The target was a GNAT-family acetyltransferase from Pseudarcicella hirudinis, possibly a single domain of the full protein.

Target sequence: MSLSPQIIKVDSNENHLLSQLCNRIYRQHFPYLWDEGGLEWYTQKVYAPEVLKLEIEHPNTDFFFMKMGNEPVGYIKLNYTFGKDPEGMEVERIYFLEEFAGQGLGKKMILFAFDSARSLGKSCIYLKVMDSSANSIAFYQKTGFEIISNFRLDDEFRLMKSELRGMHLMKKTL

The site combined strand residues, including Ile7, Lys9, Asp62 and Phe64, with a helical face running from Lys108 through Phe112 and Asp115 to Leu120. Loops contributed Pro5, Pro59 and Tyr80. The binder was a nanobody, numbered here sequentially along its chain rather than by an antibody convention.

Starting nanobody: QVQLQESGGGLVQAGGSLRLSCAASGSISSFPIMGWYRQAPGKQREFVAISLGKQLNYAGSVKGRFTISRDNAKNTVYLQMNSLEPEDTAVYYCNVNNGVDEYWGQGTQVTVSA

In silico complex, binder last:
Amino acid sequence: MSLSPQIIKVDSNENHLLSQLCNRIYRQHFPYLWDEGGLEWYTQKVYAPEVLKLEIEHPNTDFFFMKMGNEPVGYIKLNYTFGKDPEGMEVERIYFLEEFAGQGLGKKMILFAFDSARSLGKSCIYLKVMDSSANSIAFYQKTGFEIISNFRLDDEFRLMKSELRGMHLMKKTL
Amino acid sequence: QVQLQESGGGLVQAGGSLRLSCAASGSISSFPIMGWYRQAPGKQREFVAISLGKQLNYAGSVKGRFTISRDNAKNTVYLQMNSLEPEDTAVYYCNVNNGVDEYWGQGTQVTVSA
Repeated sequence: MSLSPQIIKVDSNENHLLSQLCNRIYRQHFPYLWDEGGLEWYTQKVYAPEVLKLEIEHPNTDFFFMKMGNEPVGYIKLNYTFGKDPEGMEVERIYFLEEFAGQGLGKKMILFAFDSARSLGKSCIYLKVMDSSANSIAFYQKTGFEIISNFRLDDEFRLMKSELRGMHLMKKTL
Repeated sequence: QVQLQESGGGLVQAGGSLRLSCAASGSISSFPIMGWYRQAPGKQREFVAISLGKQLNYAGSVKGRFTISRDNAKNTVYLQMNSLEPEDTAVYYCNVNNGVDEYWGQGTQVTVSA
């Protein structure tokens, strides 16, 4: 069994495995964001296996696992365009199981995203982060992202605590 | 550790075609980034083609003429080169990358005569 981390493209027949991982990670890190019923609403909306299958198959999107041996311990979701910037790429999600924290896996995965963007001739990378996530913001700033604007999640997110709906849009020039 | 070996180079007349192969000693399915680069005599190595997930990118000088592909079952990366020009003359190198490890082949010579 290899303990070295590997970044492996998620295949469309792995939508159930991705769903299980996404749900487990989300429930470790983000239950505090939600009023009653919100966590279940959100995870059914975005992490249901059939939703993920459509996204895995979307031509503008790829998911990649971070695996330790055969076990997925984290993932990244890349979108190869971002809004009105044809030269940009988005890291939409980058998350790891809590028990694998402190091992440099987030750094390795974000560096993979930078290499991916450069390989595709992109000039910049974008991400969105909760403005309450101080540790994540600090991590992204250390890797060269800057906050370029703010916004709030809309009324669809009414089960999220209202004081936690603030977001930063961050950008890294490559 | 993965070792890469290119083949399929040779001499071809302008307008002709070649298909380069890059055989890997291990599985390439765990390398989301794969590419071809080339180096002409007296010049720096330059980007030719890259494959990442469902995305492809090509140098402007080869776009529309070259196609990168992979066959994971055969652990092989390909470069199909059509409408070859003398300016395509170079040693061609394959490369695979997974964000942690990167491997290069030894290269194969392509020579395009007028």

Each variant was made from the running best and compared with it. All structures and effects on binding were computed, and none has been tested by experiment.

## Variant 1: V100I and E102Q

Per the model, V100I with E102Q, both in CDR3, probably enhanced recognition of the target. Val100 had rested against target Lys108. Isoleucine, one carbon longer, kept that contact and also reached target Pro5 and Ile7, both suitable partners for an aliphatic side chain. Position 102 lost its negative charge but had no persistent contact in either form. The wider nonpolar contact offered a plausible explanation, although neither mutation was tried alone. This variant became the running best.

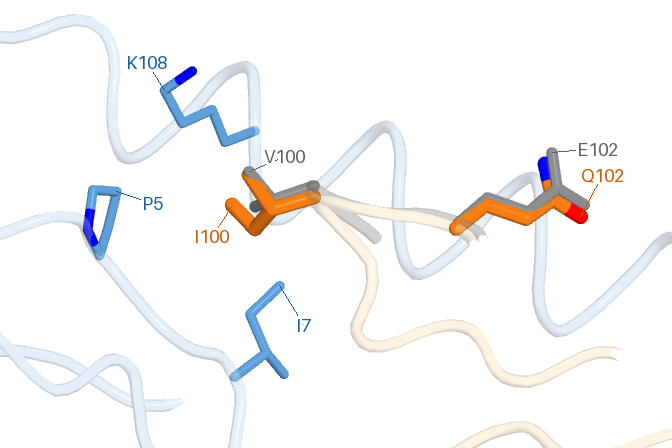
V100I and E102Q are shown with target Pro5, Ile7 and Lys108, with old side chains in gray, new ones in orange and target residues in blue. Here and below, any dashes link polar atoms that lie close in one sampled model; the discussion ignores those that don't recur across predictions.

## Variant 2: L52A and N98D

The variant with L52A in CDR2 and N98D in CDR3 showed greatly improved predicted binding. Leu52 had lain against target Tyr80, Ser116 and Leu120, whereas alanine retained only Leu120. Position 98 merely grazed target Ile7 before and after.

The new contacts arose in CDR1: Ser30 hydrogen-bonded to the backbone of target Ile7, Pro32 met the same residue, and Ile33 reached target Ser116. Binder Lys54 no longer had its charge close to that of target Lys9, while Ile100 left target Lys108. A smaller residue at 52 may have let the nanobody settle more favorably, though Asp98 could also have contributed. Both mutations were carried into the running best.

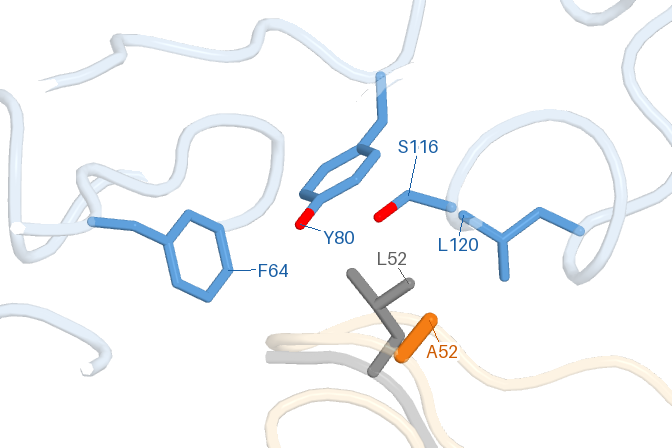
L52A is shown with target Phe64, Tyr80, Ser116 and Leu120.

## Variant 3: S30Y and P32L

Incorporating S30Y and P32L into CDR1 was expected to reduce affinity sharply. Tyr30 lost serine's hydrogen bond to the target Ile7 backbone and found no lasting replacement. Leu32 met the same hydrophobic target residues as proline: Ile7, Phe64 and Phe112. Binder Ile100 shifted from target Pro5 to Ile7 and Lys108. The missing hydrogen bond, or the loss of proline's rigidity, may have been responsible. The running best stood.

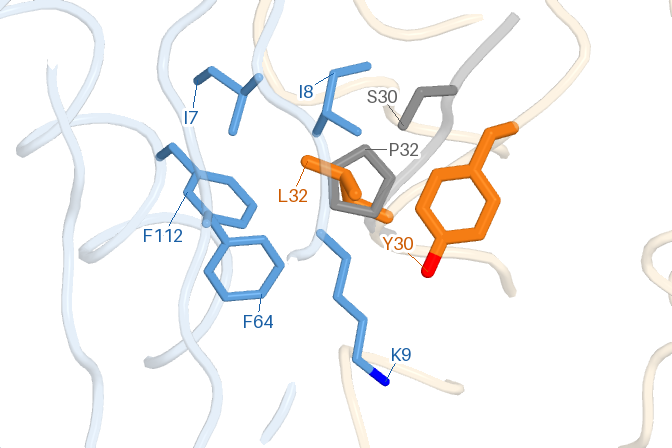
S30Y and P32L are shown with target Ile7, Lys9, Phe64 and Phe112.

## Variant 4: G53D and K54H

Applied to CDR2, G53D and K54H were predicted to be highly detrimental to binding. No reliable complex emerged, so only the original contacts could be read. Binder Lys54 had formed a salt bridge with target Asp62 and hydrogen bonds to the backbone of target Ile56, His58 and Thr61. Histidine, shorter and mostly neutral, would struggle to reproduce this network. Aspartate at 53 would also bring a negative charge near target Asp62. Neither mutation was kept.

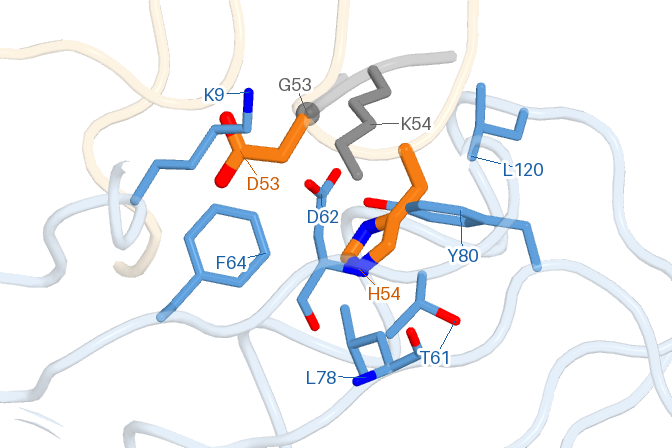
G53D and K54H are laid onto the earlier design's pose beside target Lys9, Thr61, Asp62 and Tyr80.

## Variant 5: S30F and K54E

According to the model, S30F with K54E probably impaired recognition severely, and the binding pose became uncertain. Glutamate at 54 would face target Asp62 with a like charge and could not donate hydrogen bonds to backbone carbonyls as lysine can. Phenylalanine at 30 lacked the hydroxyl with which serine could engage the target Ile7 backbone. Either loss might have sufficed, and the running best was unchanged.

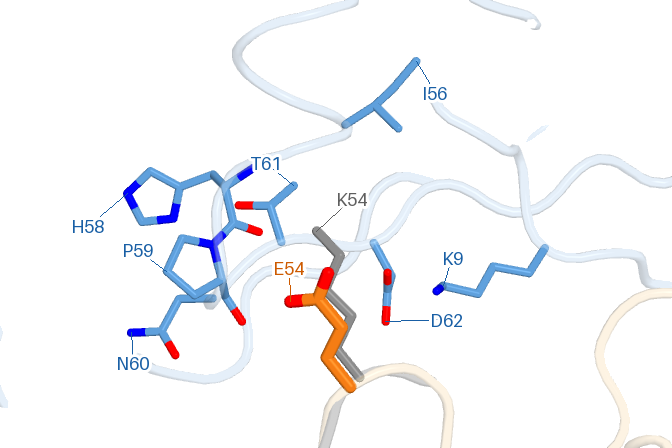
K54E is laid onto the earlier design's pose beside target Ile56, His58, Thr61 and Asp62.

## Variant 6: I50F and N97R

The I50F and N97R variant showed much weaker predicted binding, with no dependable pose. Ile50 in CDR2 had rested on target Ser119, and Asn97 in CDR3 had hydrogen-bonded to target Asp115. Although arginine can pair with aspartate, both replacements were bulkier and may have crowded this target helix. The pair was discarded.

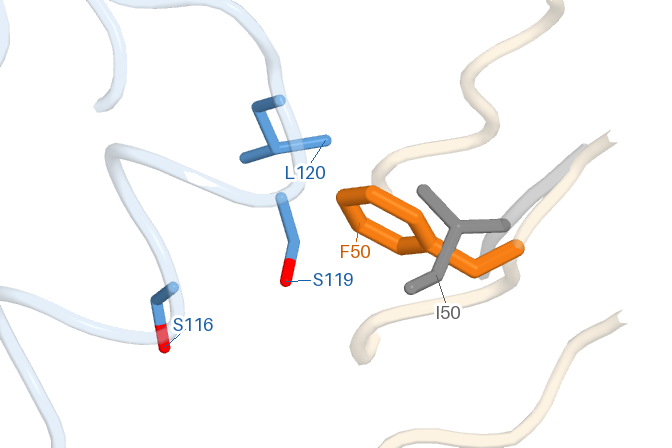
I50F is laid onto the earlier design's pose beside target Ser116, Ser119 and Leu120.

## Variant 7: G53N and Q55Y

Introducing G53N and Q55Y was predicted to lower affinity greatly. The model could not place this variant with confidence. Gly53 had lightly brushed target Lys9, Asp62, Phe64 and Tyr80, perhaps leaving little room for a side chain. Gln55 had hydrogen-bonded to the target Pro59 backbone while lying against target Tyr80 and Leu120, a dual role that a rigid aromatic ring might not fill. The running best remained.

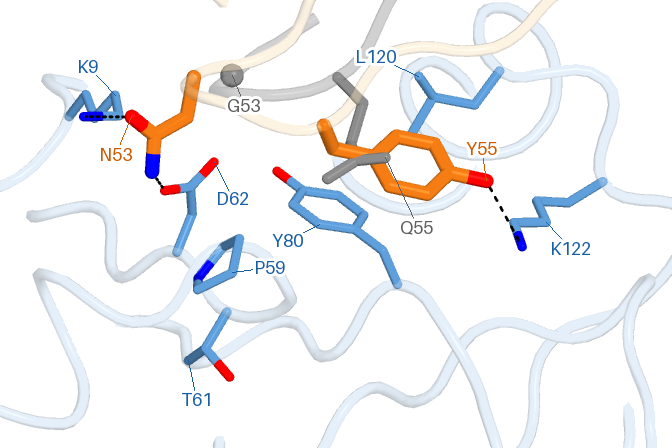
G53N and Q55Y are shown with target Pro59, Asp62, Tyr80 and Leu120.

## Variant 8: S30D and G99R

In this binder, S30D and G99R were predicted to be very harmful to binding, leaving no trustworthy pose. Unlike serine, charged aspartate at 30 could only accept hydrogen bonds through its side chain, which may not have suited the target Ile7 backbone. Gly99 in CDR3 had skimmed target Ile7, Lys108 and Phe112, so arginine would add both bulk and a positive charge near a lysine. Neither change was retained.

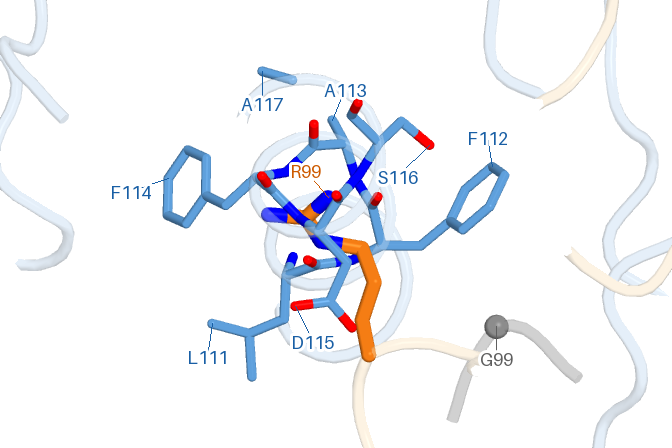
G99R is laid onto the earlier design's pose beside target Leu111, Phe112 and Asp115.

## Variant 9: A52L and Q102E

Per the model, the reversions A52L and Q102E probably weakened recognition greatly. Leu52 regained target Tyr80 and Ser116 alongside Leu120, and Glu102 still had no stable partner. Binder Ile100 gained target Ile7, but Ser30 lost its hydrogen bond to that residue, and Ile33 lost target Asp115 and Ser116. Extra contact at 52 thus seemed to come at the expense of CDR1, even with Asp98 present, although an effect of the charge at 102 could not be excluded. The running best kept Ala52 and Gln102.

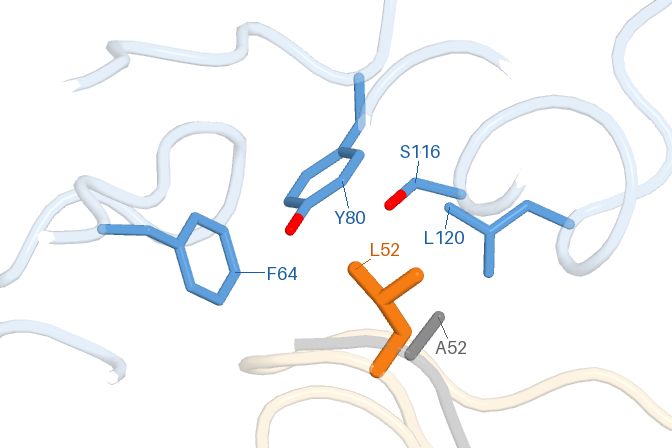
A52L is shown with target Phe64, Tyr80, Ser116 and Leu120.

## Variant 10: S30N and N57V

The variant carrying S30N and N57V showed greatly reduced binding in the prediction and lacked a credible pose. Asn57 in CDR2 had hydrogen-bonded to the target Ser119 backbone and touched target Leu120. Valine could offer nonpolar contact but no side-chain hydrogen bond. Asparagine at 30 remained polar, yet may have been too long to stand in for serine at target Ile7. The variant was set aside.

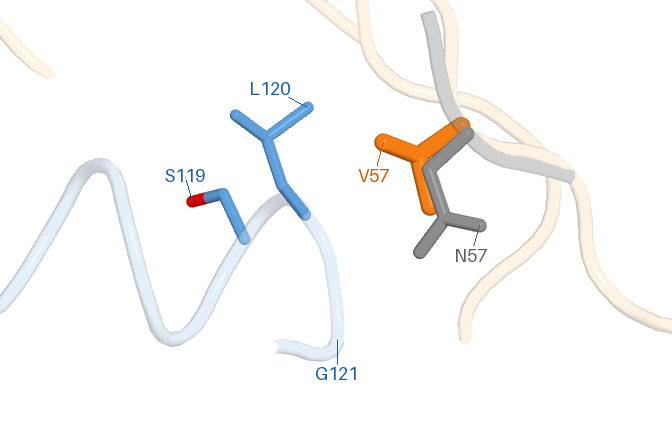
N57V is laid onto the earlier design's pose beside target Ser119, Leu120 and Gly121.

## Variant 11: K54Y and Q55K

Incorporating K54Y and Q55K was expected to cut affinity substantially. No convincing complex was obtained. Tyrosine at 54 could not form the salt bridge with target Asp62, while lysine at 55 removed the amide suited to the target Pro59 backbone. Moving the positive charge one position along CDR2 apparently did not compensate, and the running best was retained.

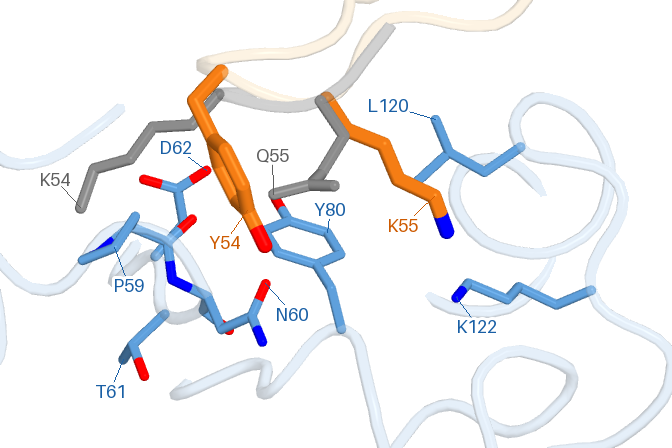
K54Y and Q55K are laid onto the earlier design's pose beside target Pro59, Asp62, Tyr80 and Leu120.

## Variant 12: S29T and G99P

Applied together, S29T in CDR1 and G99P in CDR3 were predicted to be strongly detrimental to binding, with the pose left unresolved. Ser29 had only grazed target Gln6, and Gly99 had only slight contact with target Ile7, Lys108 and Phe112, so these contacts explained little. Proline may have blocked a loop conformation or close approach that glycine allowed. Both mutations were dropped.

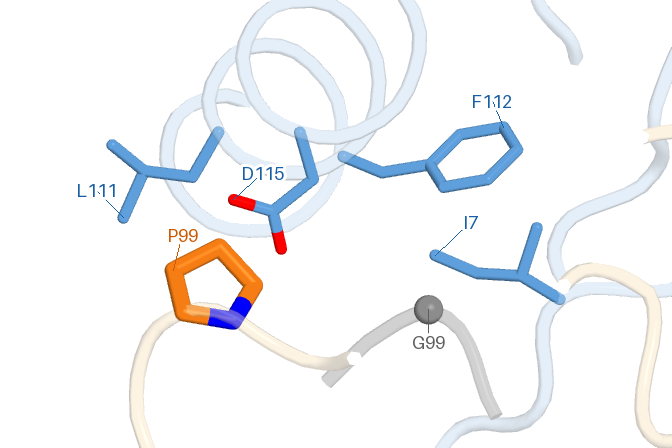
G99P is laid onto the earlier design's pose beside target Ile7, Leu111, Phe112 and Asp115.

## Variant 13: G53D and N57R

By the model's estimate, G53D with N57R probably impaired recognition severely. The variant could not be positioned reliably. Aspartate again placed bulk and negative charge where Gly53 had approached target Asp62. Arginine at 57 could donate hydrogen bonds, but its length may have prevented it from meeting the target Ser119 backbone as asparagine had. The running best stood.

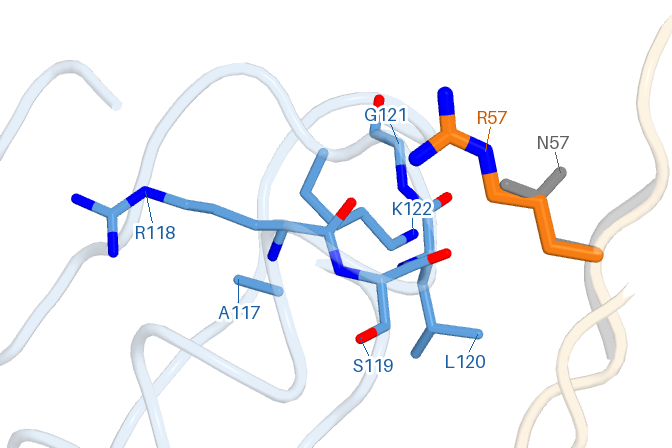
N57R is laid onto the earlier design's pose beside target Arg118, Ser119, Leu120 and Lys122.

## Variant 14: L56F and I100V

The L56F and I100V variant showed far weaker modeled binding. Position 56 in CDR2 stayed at the fringe of target Leu120 with either side chain. The shorter Val100 only brushed target Pro5, where isoleucine had packed against it, and binder Ser30 lost its hydrogen bond to target Ile7. This was consistent with isoleucine's extra reach being useful, though Phe56 may have shared responsibility. Neither mutation was adopted.

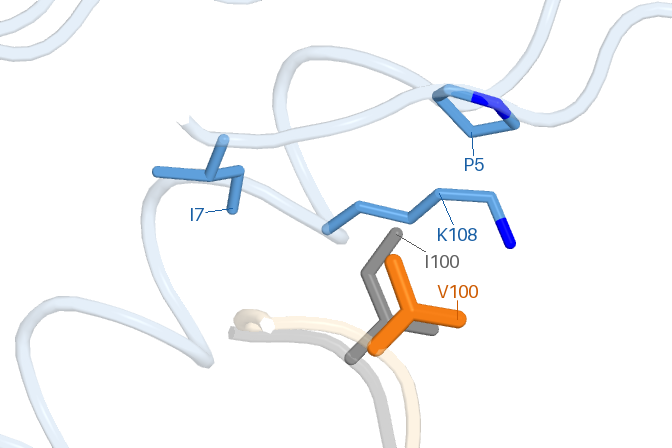
I100V is shown with target Pro5, Ile7 and Lys108.

## Variant 15: S30N and I50Y

Introducing S30N and I50Y was predicted to reduce affinity steeply, and no well-defined pose resulted. Like phenylalanine before it, tyrosine at 50 may have been too large for the space against target Ser119. Asparagine at 30 might also have disturbed the hydrogen bond to target Ile7, so the cause remained ambiguous. The running best was unchanged.

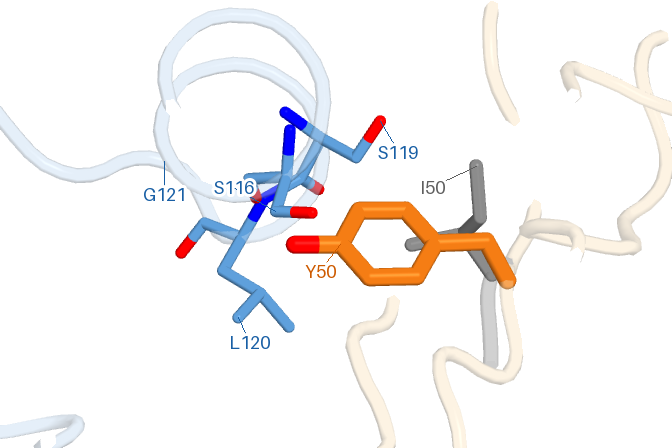
I50Y is laid onto the earlier design's pose beside target Ser116, Ser119 and Leu120.

## Variant 16: A52L and N97S

In this binder, A52L and N97S were predicted to be detrimental to binding. Leu52 traded target Leu120 for Tyr80 and Ser116, while Ser97 preserved the hydrogen bond to target Asp115. Binder Asp98 gained a salt bridge with target Lys108, and Ser30 settled against target Gln6.

However, the hydrogen bond from Ser30 to target Ile7 disappeared, as did the contacts of Ile33 with target Ser116 and Ile100 with target Pro5. The charge of binder Lys54 also returned close to target Lys9. Both reversions to leucine had now cost the same Ser30 and Ile33 contacts, suggesting that bulk at 52 displaced CDR1. The variant was not carried forward.

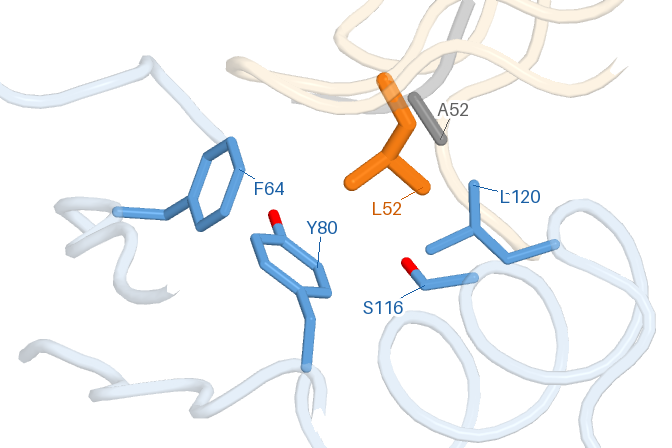
A52L is shown with target Phe64, Tyr80, Ser116 and Leu120.

## Variant 17: G53K and K54R

Per the model, G53K with K54R probably weakened recognition greatly, and no reliable pose was found. Arginine preserved the charge at 54, but its broad guanidinium group may not have fitted among target Asp62 and the backbone groups that had surrounded lysine's amine. Lysine at 53 would add bulk and a like charge near target Lys9, and could equally have caused the loss. The running best remained.

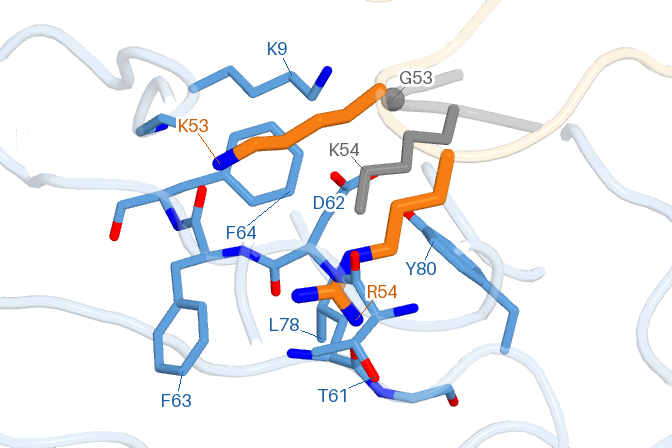
G53K and K54R are laid onto the earlier design's pose beside target Lys9, Thr61, Asp62 and Phe64.

## The resulting design

The best design overall was variant 2, carrying L52A, N98D, V100I and E102Q. It was predicted to bind far better than the starting nanobody, and its interface was modeled with confidence.

Final nanobody: QVQLQESGGGLVQAGGSLRLSCAASGSISSFPIMGWYRQAPGKQREFVAISAGKQLNYAGSVKGRFTISRDNAKNTVYLQMNSLEPEDTAVYYCNVNDGIDQYWGQGTQVTVSA

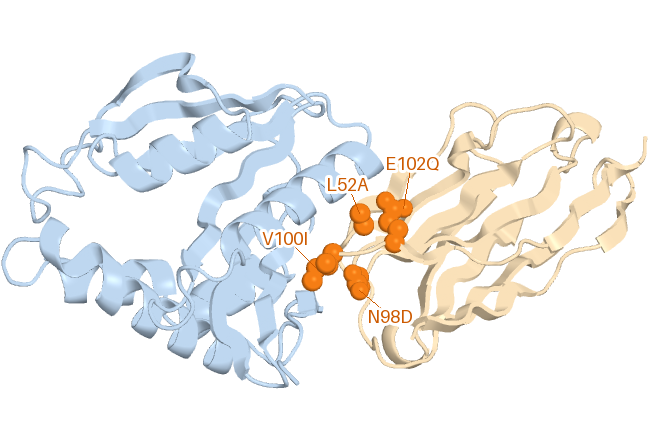
The whole final complex is shown with the target in pale blue, the binder in pale orange and the side chains that differ from the start as orange spheres.

## What the target favored

In CDR2, the predictions favored lysine at 54, paired with target Asp62 and bonded to the nearby backbone. They also favored amides at 55 and 57 for the backbone of target Pro59 and Ser119, and a compact aliphatic residue, Ile50, against Ser119. Small residues suited 52 and 53, where alanine and glycine appeared to permit a close approach.

In CDR1, the preferred arrangement placed a small hydroxyl, Ser30, at the target Ile7 backbone, with nonpolar Pro32 and Ile33 on the surface around target Phe112. In CDR3, it placed a short hydrogen-bond donor at 97 beside target Asp115, glycine at 99, and isoleucine at 100 against target Pro5. Asp98 and Gln102 had no clear contact role in the final complex.

Because mutations came in pairs, these preferences remained inferences. The predictions argued against aromatic residues at 50, replacing either glycine or Lys54, enlarging Ser30, and adding contact at 52 at the cost of hydrogen bonding elsewhere.